Scientist: A loop glutamine sits amid this site on the DUF6970 domain-containing protein from Xanthomonadales, within reach of all three binding loops of a nanobody.

The target is: MKAATIALALLATLATSGAACATKVQATAPWLDQLVARFQAEAVANPPRRILRYRYRGQTVYYVPPSCCDQPGILYDEAGTQVCEPDGGISGRGDGRCTDFHEQRSAESLIWSDSRSR

The starting nanobody is: EVQLVESGGGLVQPGGSLRLSCAASGFSFYLFGNIGWVRRAPGKGEELVARINTLFGTTSYADSVKGRFTISADISKNTAYLQMNSLRVEDTAVYYCARIGYDLRQGKLYPDYWGQGTLVTVSS

Computed backbone of the complex, before any changes:
């Protein structure tokens, strides 16, 4: 990524809100674009939806935190394959398959957040 | 708790059709919609015959059923379907609906919840 292209990416700050949540990372994978489109089709959540990227168990994963009301969070692998529900749910422990996620995750990066307010 | 409930099995003649349904509860196809149909015939192992990922709308099929079986999902009803056409005697099996996760340590797909199964018998 060249510095001149980053300067051209300042044009994205003038783009209307489609890139409003691409503050650090562009949505380069088609599956991420589809997930964002699903969240944008919802009424804005409370708290607003987010997608975060981490290193976990030697791999890149994408995390969607729990939304309201005992709903679970979800991890996807780099290709968008559903891995586990690491947290949330009635017990707060998700589906029990990735219980060490919050202790073992690293390299947090915000990929997208819903910027709408209601 | 995660539950998957299959229905629609039965007795059918060769060349006939059946439509299986899988009603899911305890999770939503909206975000975790990697669903498959696995069959087990007597004396054979388990075979993943069809899989759908509702996030992408993508499907995959075992070679043994390509062109004859179609998997689909209705996210609003949290229900997956398997349309089985041109049925053959060798399609006789118990068919299970399964939620498909991914095992990061082994790097492979993993059916992590299963239904009770529905019997399909193809005979004349």
């Amino acid at each position: 990524m060249k510095a001149a292209t980053i300067a051209l990416a300042l044009l994205a700050t003038l783009a209307t809100s489609g890139a409003a949540c691409a503050t650090k990372v562009q949505a380069t994978a088609p599956w991420l674009d589809q997930l964002v489109a699903r969240f944008q089709a919802e009424a804005v959540a409370n708290p607003p939806r987010r997608i975060l990227r981490y290193r976990y168990r030697g791999q890149t994963v994408y995390y969607v935190p729990p939304s309201c009301c005992d709903q679970p969070g979800i991890l996807y692998d780099e290709a968008g394959t559903q891995v586990c529900e690491p947290d949330g749910g009635i017990s707060g422990r998700g589906d029990g398959r990735c219980t060490d996620f919050h202790e073992q995750r690293s390299a947090e990066s915000l990929i997208w957040s819903d910027s709408r307010s209601r | 708790e995660v539950q998957l409930v299959e229905s629609g099995g039965g007795l059918v003649q060769p060349g006939g059709s059946l439509r299986l349904s899988c009603a899911a509860s305890g999770f939503s196809f909206y975000l975790f919609g990697n669903i498959g149909w696995v069959r087990r015939a007597p004396g054979k192992g388990e075979e993943l015959v069809a899989r759908i990922n509702t996030l992408f709308g993508t499907t995959s099929y075992a070679d043994s059923v390509k062109g004859r079986f179609t998997i689909s999902a209705d996210i609003s009803k949290n229900t997956a379907y398997l349309q089985m056409n041109s049925l053959r005697v060798e399609d006789t099996a118990v068919y299970y609906c399964a939620r498909i996760g991914y095992d990061l340590r082994q790097g492979k797909l993993y059916p992590d919840y299963w239904g009770q199964g529905t019997l399909v018998t193809v005979s004349s």

Numbering runs sequentially along each chain, making that glutamine target Gln82. How are the binder's mutations judged?

Colleague: Each step is compared with the parent, the best design so far, and only an improvement replaces it. All structures and outcomes here are computed predictions, plausible but unverified by measurement.

Scientist: Binder Tyr30 hydrogen-bonds to target Arg38 and Glu42, while binder Tyr102 lies against target Asp77, Thr81 and Val83. Does p.Tyr30Phe/p.Tyr102Arg damage the interface?

Colleague: No, it likely benefits binding, and becomes the parent. Phe30 trades its side-chain hydrogen bonds for contact with target Phe39. Arg102 keeps a backbone bond to target Gln82 and adds a salt bridge to Asp77. Either mutation could be responsible.

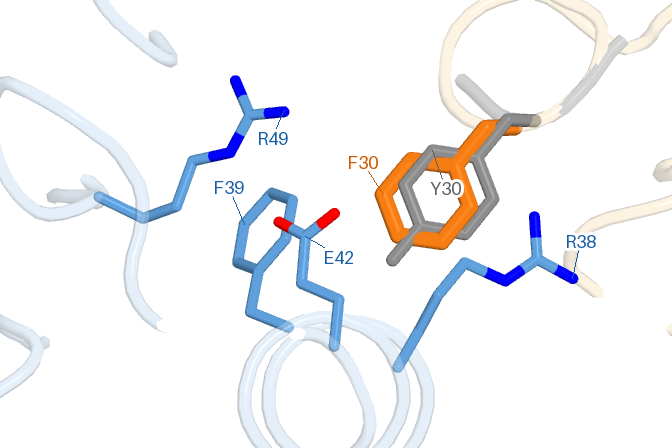
The p.Tyr30Phe site, with the old side chain gray, the new one orange, and target Arg38, Phe39 and Glu42 blue. Each close-up shows one of several predicted models, with close polar atoms joined by dashes; the discussion ignores those that don't recur across predictions.

Scientist: In CDR1, binder Asn34 grazes target Thr81 and Gln82. Is binding tighter, looser or the same with p.Asn34Asp?

Colleague: Looser, by prediction. Aspartate adds no contact of its own, and binder Asn53 loses its bond to target Gln82. An unpartnered charge may be costly here.

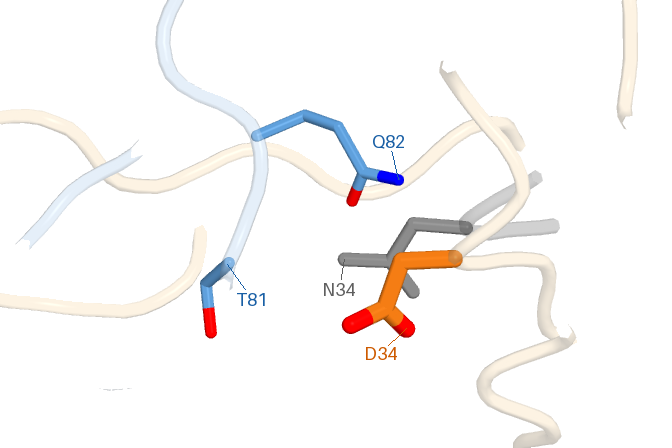
p.Asn34Asp beside target Thr81 and Gln82.

Scientist: Binder Phe30 and Thr54 both bond through their backbones to target Arg38. Any benefit from p.Phe30Tyr/p.Thr54Val?

Colleague: No predicted benefit, no harm. Val54 loses its bond, but binder Leu55 gains contact with that arginine, perhaps compensating.

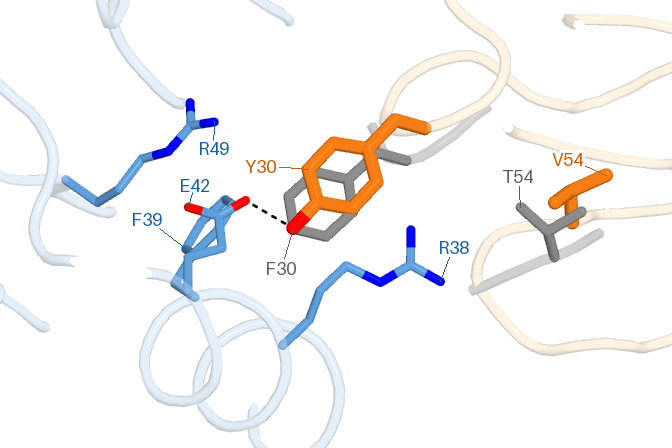
p.Phe30Tyr/p.Thr54Val with target Arg38, Phe39 and Glu42.

Scientist: Binder Phe32 rests on target Ile74, Gln82, Cys84 and Glu85, and binder Arg102 pairs with target Asp77. Your verdict on p.Phe32Asn/p.Arg102Phe?

Colleague: Unfavourable; predicted binding goes down. The binder shifts, Asn32 reaches only target Gln82, and Phe102 cannot form the salt bridge. Both losses may matter.

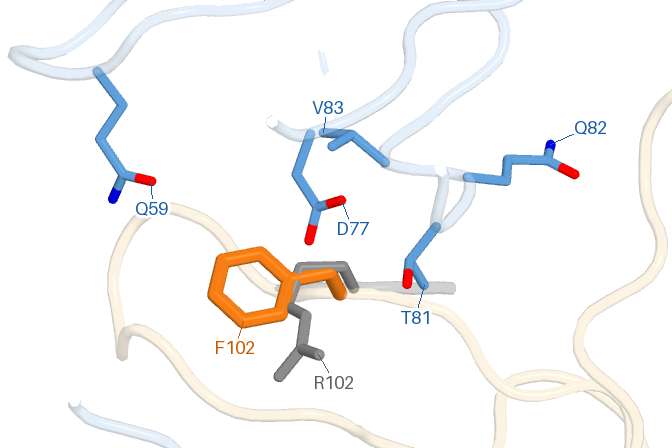
p.Arg102Phe with target Asp77, Thr81 and Gln82.

Scientist: Binder Phe29 skims target Arg38, while binder Leu31 nestles against target Phe39 and Ile74. Does the nanobody attach better after p.Phe29Trp/p.Leu31Ile?

Colleague: No, it is predicted to attach far less well. No reliable placement emerges, so contacts cannot explain why.

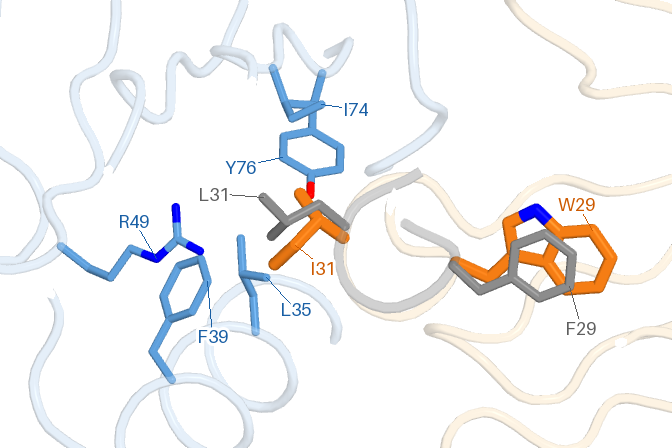
p.Phe29Trp/p.Leu31Ile with target Phe39, Ile74 and Tyr76.

Scientist: In CDR3, binder Gly101 hardly reaches target Gln82 and Val83. How is binding affected by p.Gly101Ala?

Colleague: Positively, in the prediction, so Ala101 is carried forward. Its contacts stay marginal, though binder Leu55 gains contact with target Arg38. Alanine might steady the loop, being less flexible than glycine.

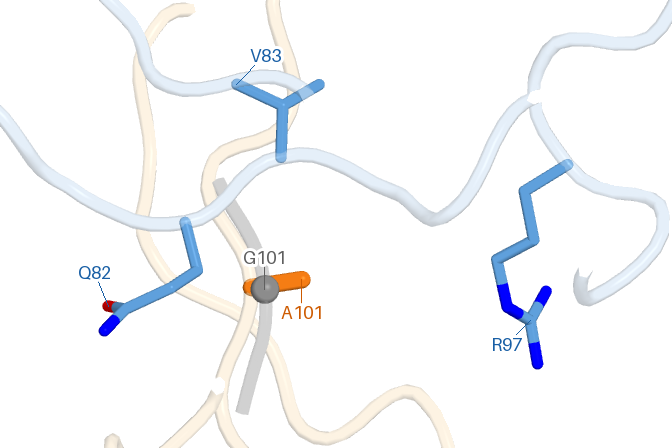
p.Gly101Ala near target Gln82, Val83 and Arg97.

Scientist: Binder Phe30 and Leu31 share target Phe39, binder Leu55 meets target Leu35 and Arg38, and binder Ile100 brushes target Gln82. Does p.Phe30Tyr/p.Leu31Ile/p.Leu55Phe/p.Ile100Leu damage the interface?

Colleague: Yes, binding likely suffers. Phe55 adds target Gln34, but Tyr30 and Ile31 both miss target Phe39, and Leu100 has no lasting contact. Uncovering Phe39 may contribute.

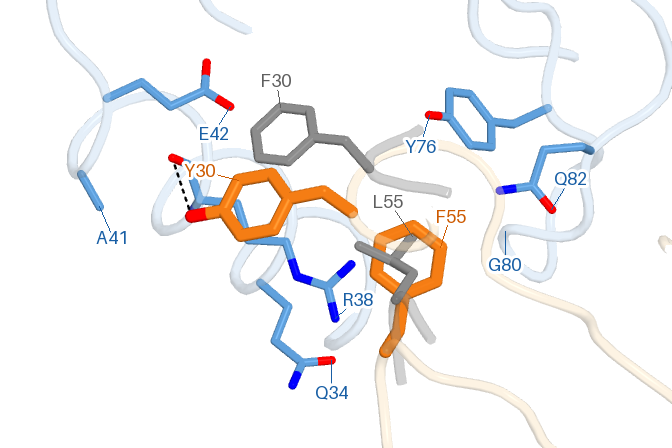
p.Phe30Tyr/p.Leu55Phe with target Gln34, Arg38 and Glu42.

Scientist: Binder Asp112 forms a salt bridge with target Arg97 but sits near the target's like-charged Asp95. Tighter, looser or the same with p.Asp112Leu?

Colleague: Far looser, as modelled. Leucine still touches target Arg97 but loses the salt bridge and a backbone bond, and some bonds to target Gln82 disappear. Aspartate's attraction apparently outweighs its repulsion.

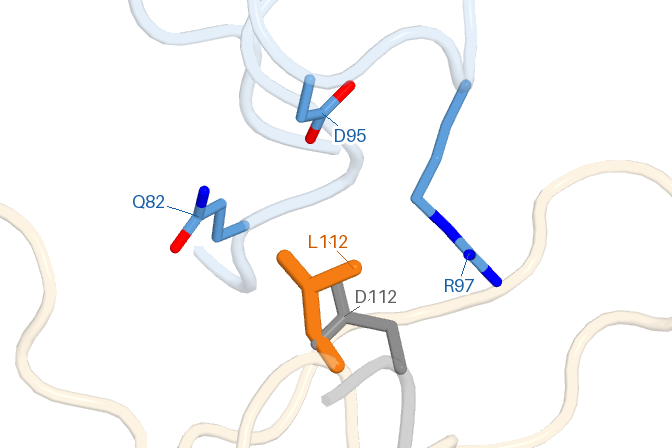
p.Asp112Leu beside target Asp95 and Arg97.

Scientist: In CDR2, binder Leu55 leans on the target's helical Leu35 and Arg38. Any benefit from p.Leu55Ser?

Colleague: Neither benefit nor harm is expected. Serine hydrogen-bonds to target Gln82, which may offset the lost packing.

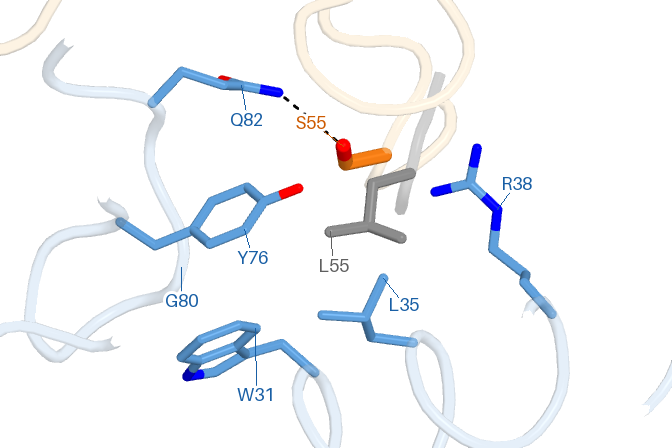
p.Leu55Ser among target Leu35, Arg38 and Gln82.

Scientist: Binder Phe30 contacts target Arg38, Phe39 and Glu42. What verdict would you give p.Phe30Tyr alone?

Colleague: Neutral; predicted binding is flat. Tyrosine gives up target Phe39 for hydrogen bonds to Glu42 and the Arg38 backbone. Either ring seems acceptable, suggesting that binder Arg102 drives the first step's gain.

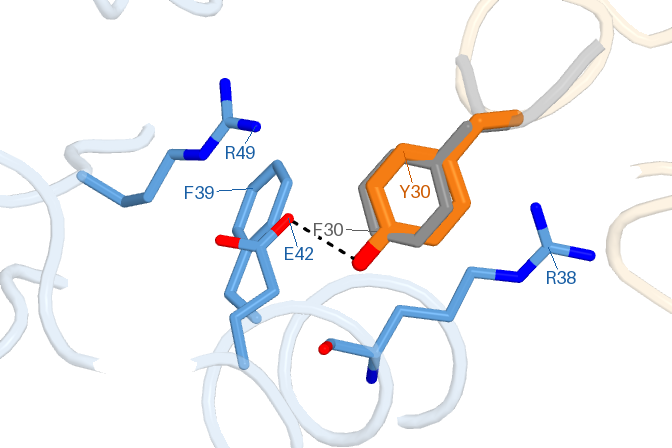
p.Phe30Tyr against target Arg38, Phe39 and Glu42.

Scientist: Binder Leu55 touches target Leu35, binder Phe56 covers target Trp31 and Gly80, and binder Arg102 and Asp112 make their salt bridges. Is attachment better after p.Leu55Trp/p.Phe56Ser/p.Arg102Tyr/p.Asp112Phe?

Colleague: No, predicted attachment is much poorer, with no dependable pose. Removing those salt bridges is a plausible cause, but this step isolates nothing.

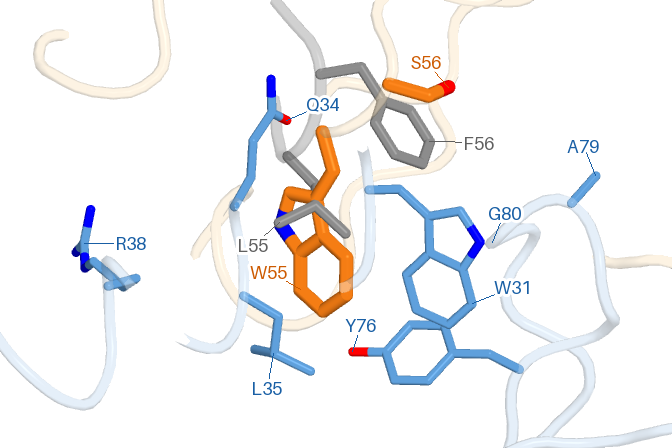
p.Leu55Trp/p.Phe56Ser with target Trp31, Leu35 and Gly80.

Scientist: Binder Leu31 sits against target Phe39 and Ile74. How is binding affected by p.Leu31Glu?

Colleague: Negatively, by prediction. Glutamate gains a salt bridge to target Arg49 but loses Phe39. The new pairing probably cannot repay placing a charge among hydrophobic side chains.

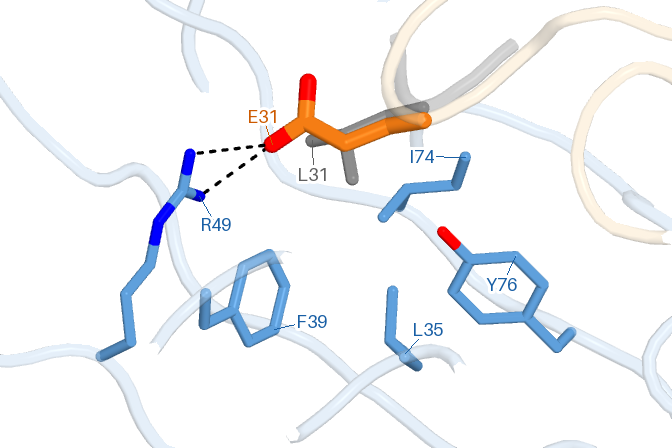
p.Leu31Glu among target Phe39, Arg49 and Ile74.

Scientist: Binder Asn53 hydrogen-bonds to target Gln82. Does p.Asn53Leu damage the interface?

Colleague: No, binding likely holds. Leucine finds no consistent partner, so that bond seems dispensable.

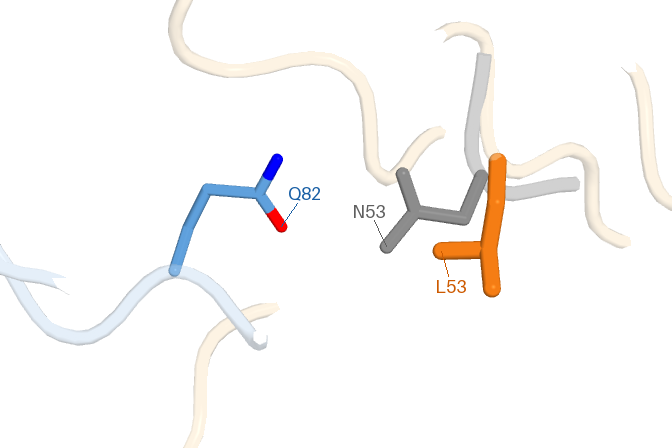
p.Asn53Leu near target Gln82.

Scientist: Binder Ala101 lightly touches target Gln82 and Val83, and binder Leu104 lies on target Tyr56, Gln59 and Val83. Tighter, looser or the same with p.Ala101Ile/p.Leu104Thr?

Colleague: Much looser, as computed. Ile101 meets target Gln82 and Arg97, while Thr104 bonds to target Arg57 but leaves Tyr56. Lost hydrophobic cover or isoleucine's branched shape could explain it.

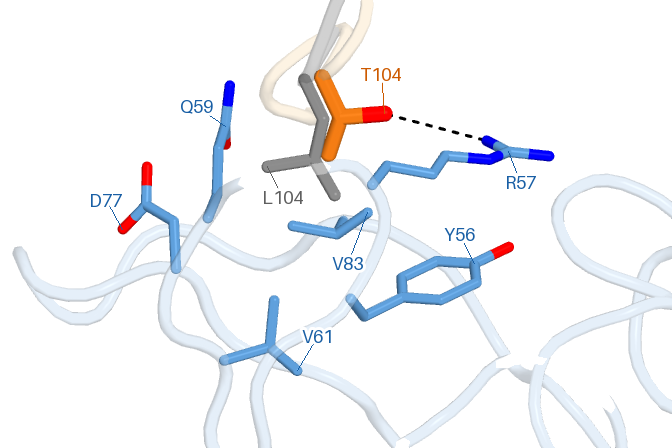
p.Leu104Thr with target Tyr56, Arg57, Gln59 and Val83.

Scientist: Binder Leu31, Asn53 and Arg102 all hydrogen-bond to target Gln82, which binder Gly33 just brushes. Any benefit from p.Leu31Trp/p.Gly33Ser/p.Asn53Leu/p.Arg102Tyr?

Colleague: None. It's a large predicted liability, leaving no trustworthy arrangement to inspect. Since p.Asn53Leu alone is neutral, suspicion falls on the others.

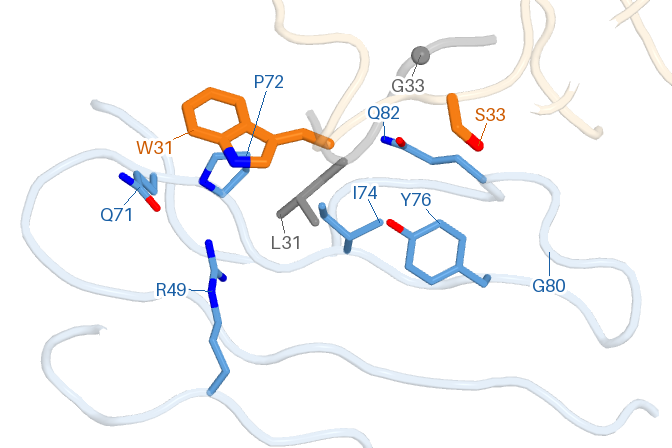
p.Leu31Trp/p.Gly33Ser with target Ile74, Tyr76 and Gln82.

Scientist: Binder Phe30 touches target Phe39, and binder Phe56 covers target Trp31. Binder Arg99 pairs with target Glu85 and Asp95, and binder Ala101 grazes target Gln82. Your verdict on p.Phe30Tyr/p.Phe56Ser/p.Arg99Ser/p.Ala101His?

Colleague: Favourable; predicted binding goes up, and this becomes the parent. Both serines make little contact, but Tyr30 bonds to the target's Arg38 backbone and His101 settles against target Gln82. The pose moves, bringing binder Phe32 onto target Pro72 and binder Asn34 onto target Thr81 and Gln82. The new fit may outweigh the lost salt bridges, though no single mutation can take credit.

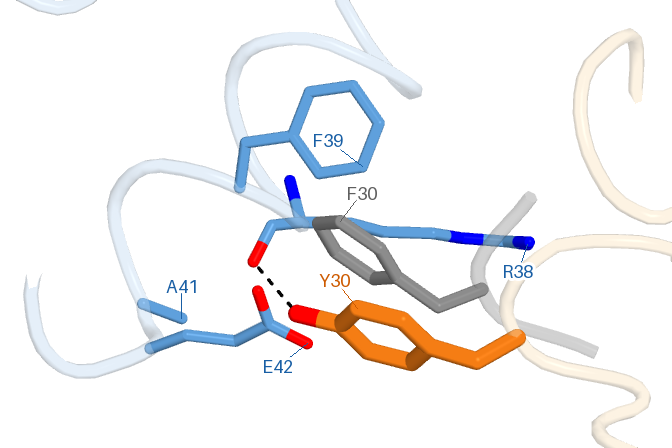
p.Phe30Tyr near target Arg38 and Glu42, with the old binder laid onto the new pose.

Scientist: Binder Ser56 skims target Trp31 and Ala79. Is attachment better after p.Ser56Thr?

Colleague: No, it is predicted to weaken. Threonine rests on target Trp31, but binder Asn53 loses its bond to the target's Ala79 backbone, perhaps a poor trade in this pose.

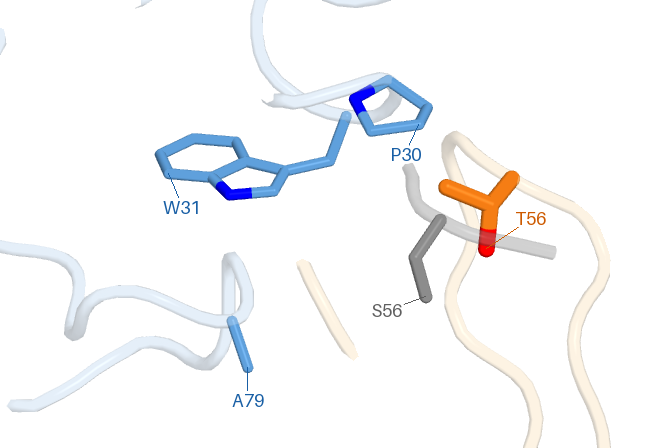
p.Ser56Thr beside target Pro30, Trp31 and Ala79.

Scientist: Binder Phe32 contacts target Pro72, Ile74, Gln82 and Glu85, and binder Asn34 meets target Thr81 and Gln82. How is binding affected by p.Phe32Ser/p.Asn34Trp?

Colleague: Very negatively, as modelled. The binder shifts, Ser32 scarcely reaches the target, and Trp34 bonds to target Thr81 instead of Gln82. Lost aromatic packing and added bulk may both contribute.

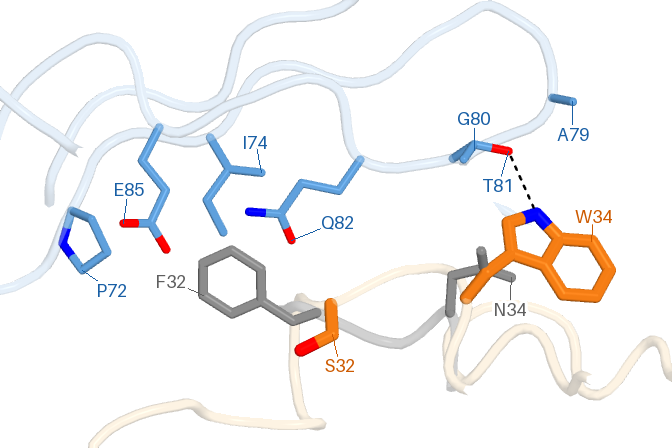
p.Phe32Ser/p.Asn34Trp with target Pro72, Ile74, Thr81 and Gln82.

Scientist: Which design ranks best overall?

Colleague: The current parent, which differs from the start by p.Phe56Ser/p.Arg99Ser/p.Gly101His/p.Tyr102Arg. It ranks far above the start, with a confidently predicted interface.

Its sequence is: EVQLVESGGGLVQPGGSLRLSCAASGFSFYLFGNIGWVRRAPGKGEELVARINTLSGTTSYADSVKGRFTISADISKNTAYLQMNSLRVEDTAVYYCASIHRDLRQGKLYPDYWGQGTLVTVSS

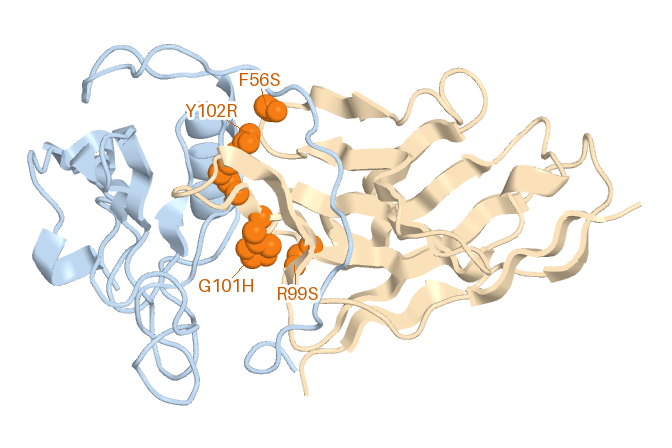
The final complex, with the target pale blue, the binder pale orange, and side chains that differ from the start as orange spheres.

Scientist: So what does this target want from a binder?

Colleague: The predictions favour backbone hydrogen bonds to target Gln82, surrounded by hydrophobic packing: binder Leu31 on target Phe39 and Ile74, binder Phe32 on target Pro72 and Ile74, and binder Leu104 on target Tyr56 and Val83. They also favour matched charges, with binder Arg102 facing target Asp77 and binder Asp112 facing target Arg97.

On the binder, position 30 accepts phenylalanine or tyrosine, and position 101 does well with alanine or, alongside other mutations, histidine. Positions 53 to 55 tolerate some change in the earlier pose. The predictions argue against acids at 31 or 34, leucine at 112 and, in the final pose, threonine at 56. Small polar residues at 32 or 104 also look risky, though they appear only in combinations.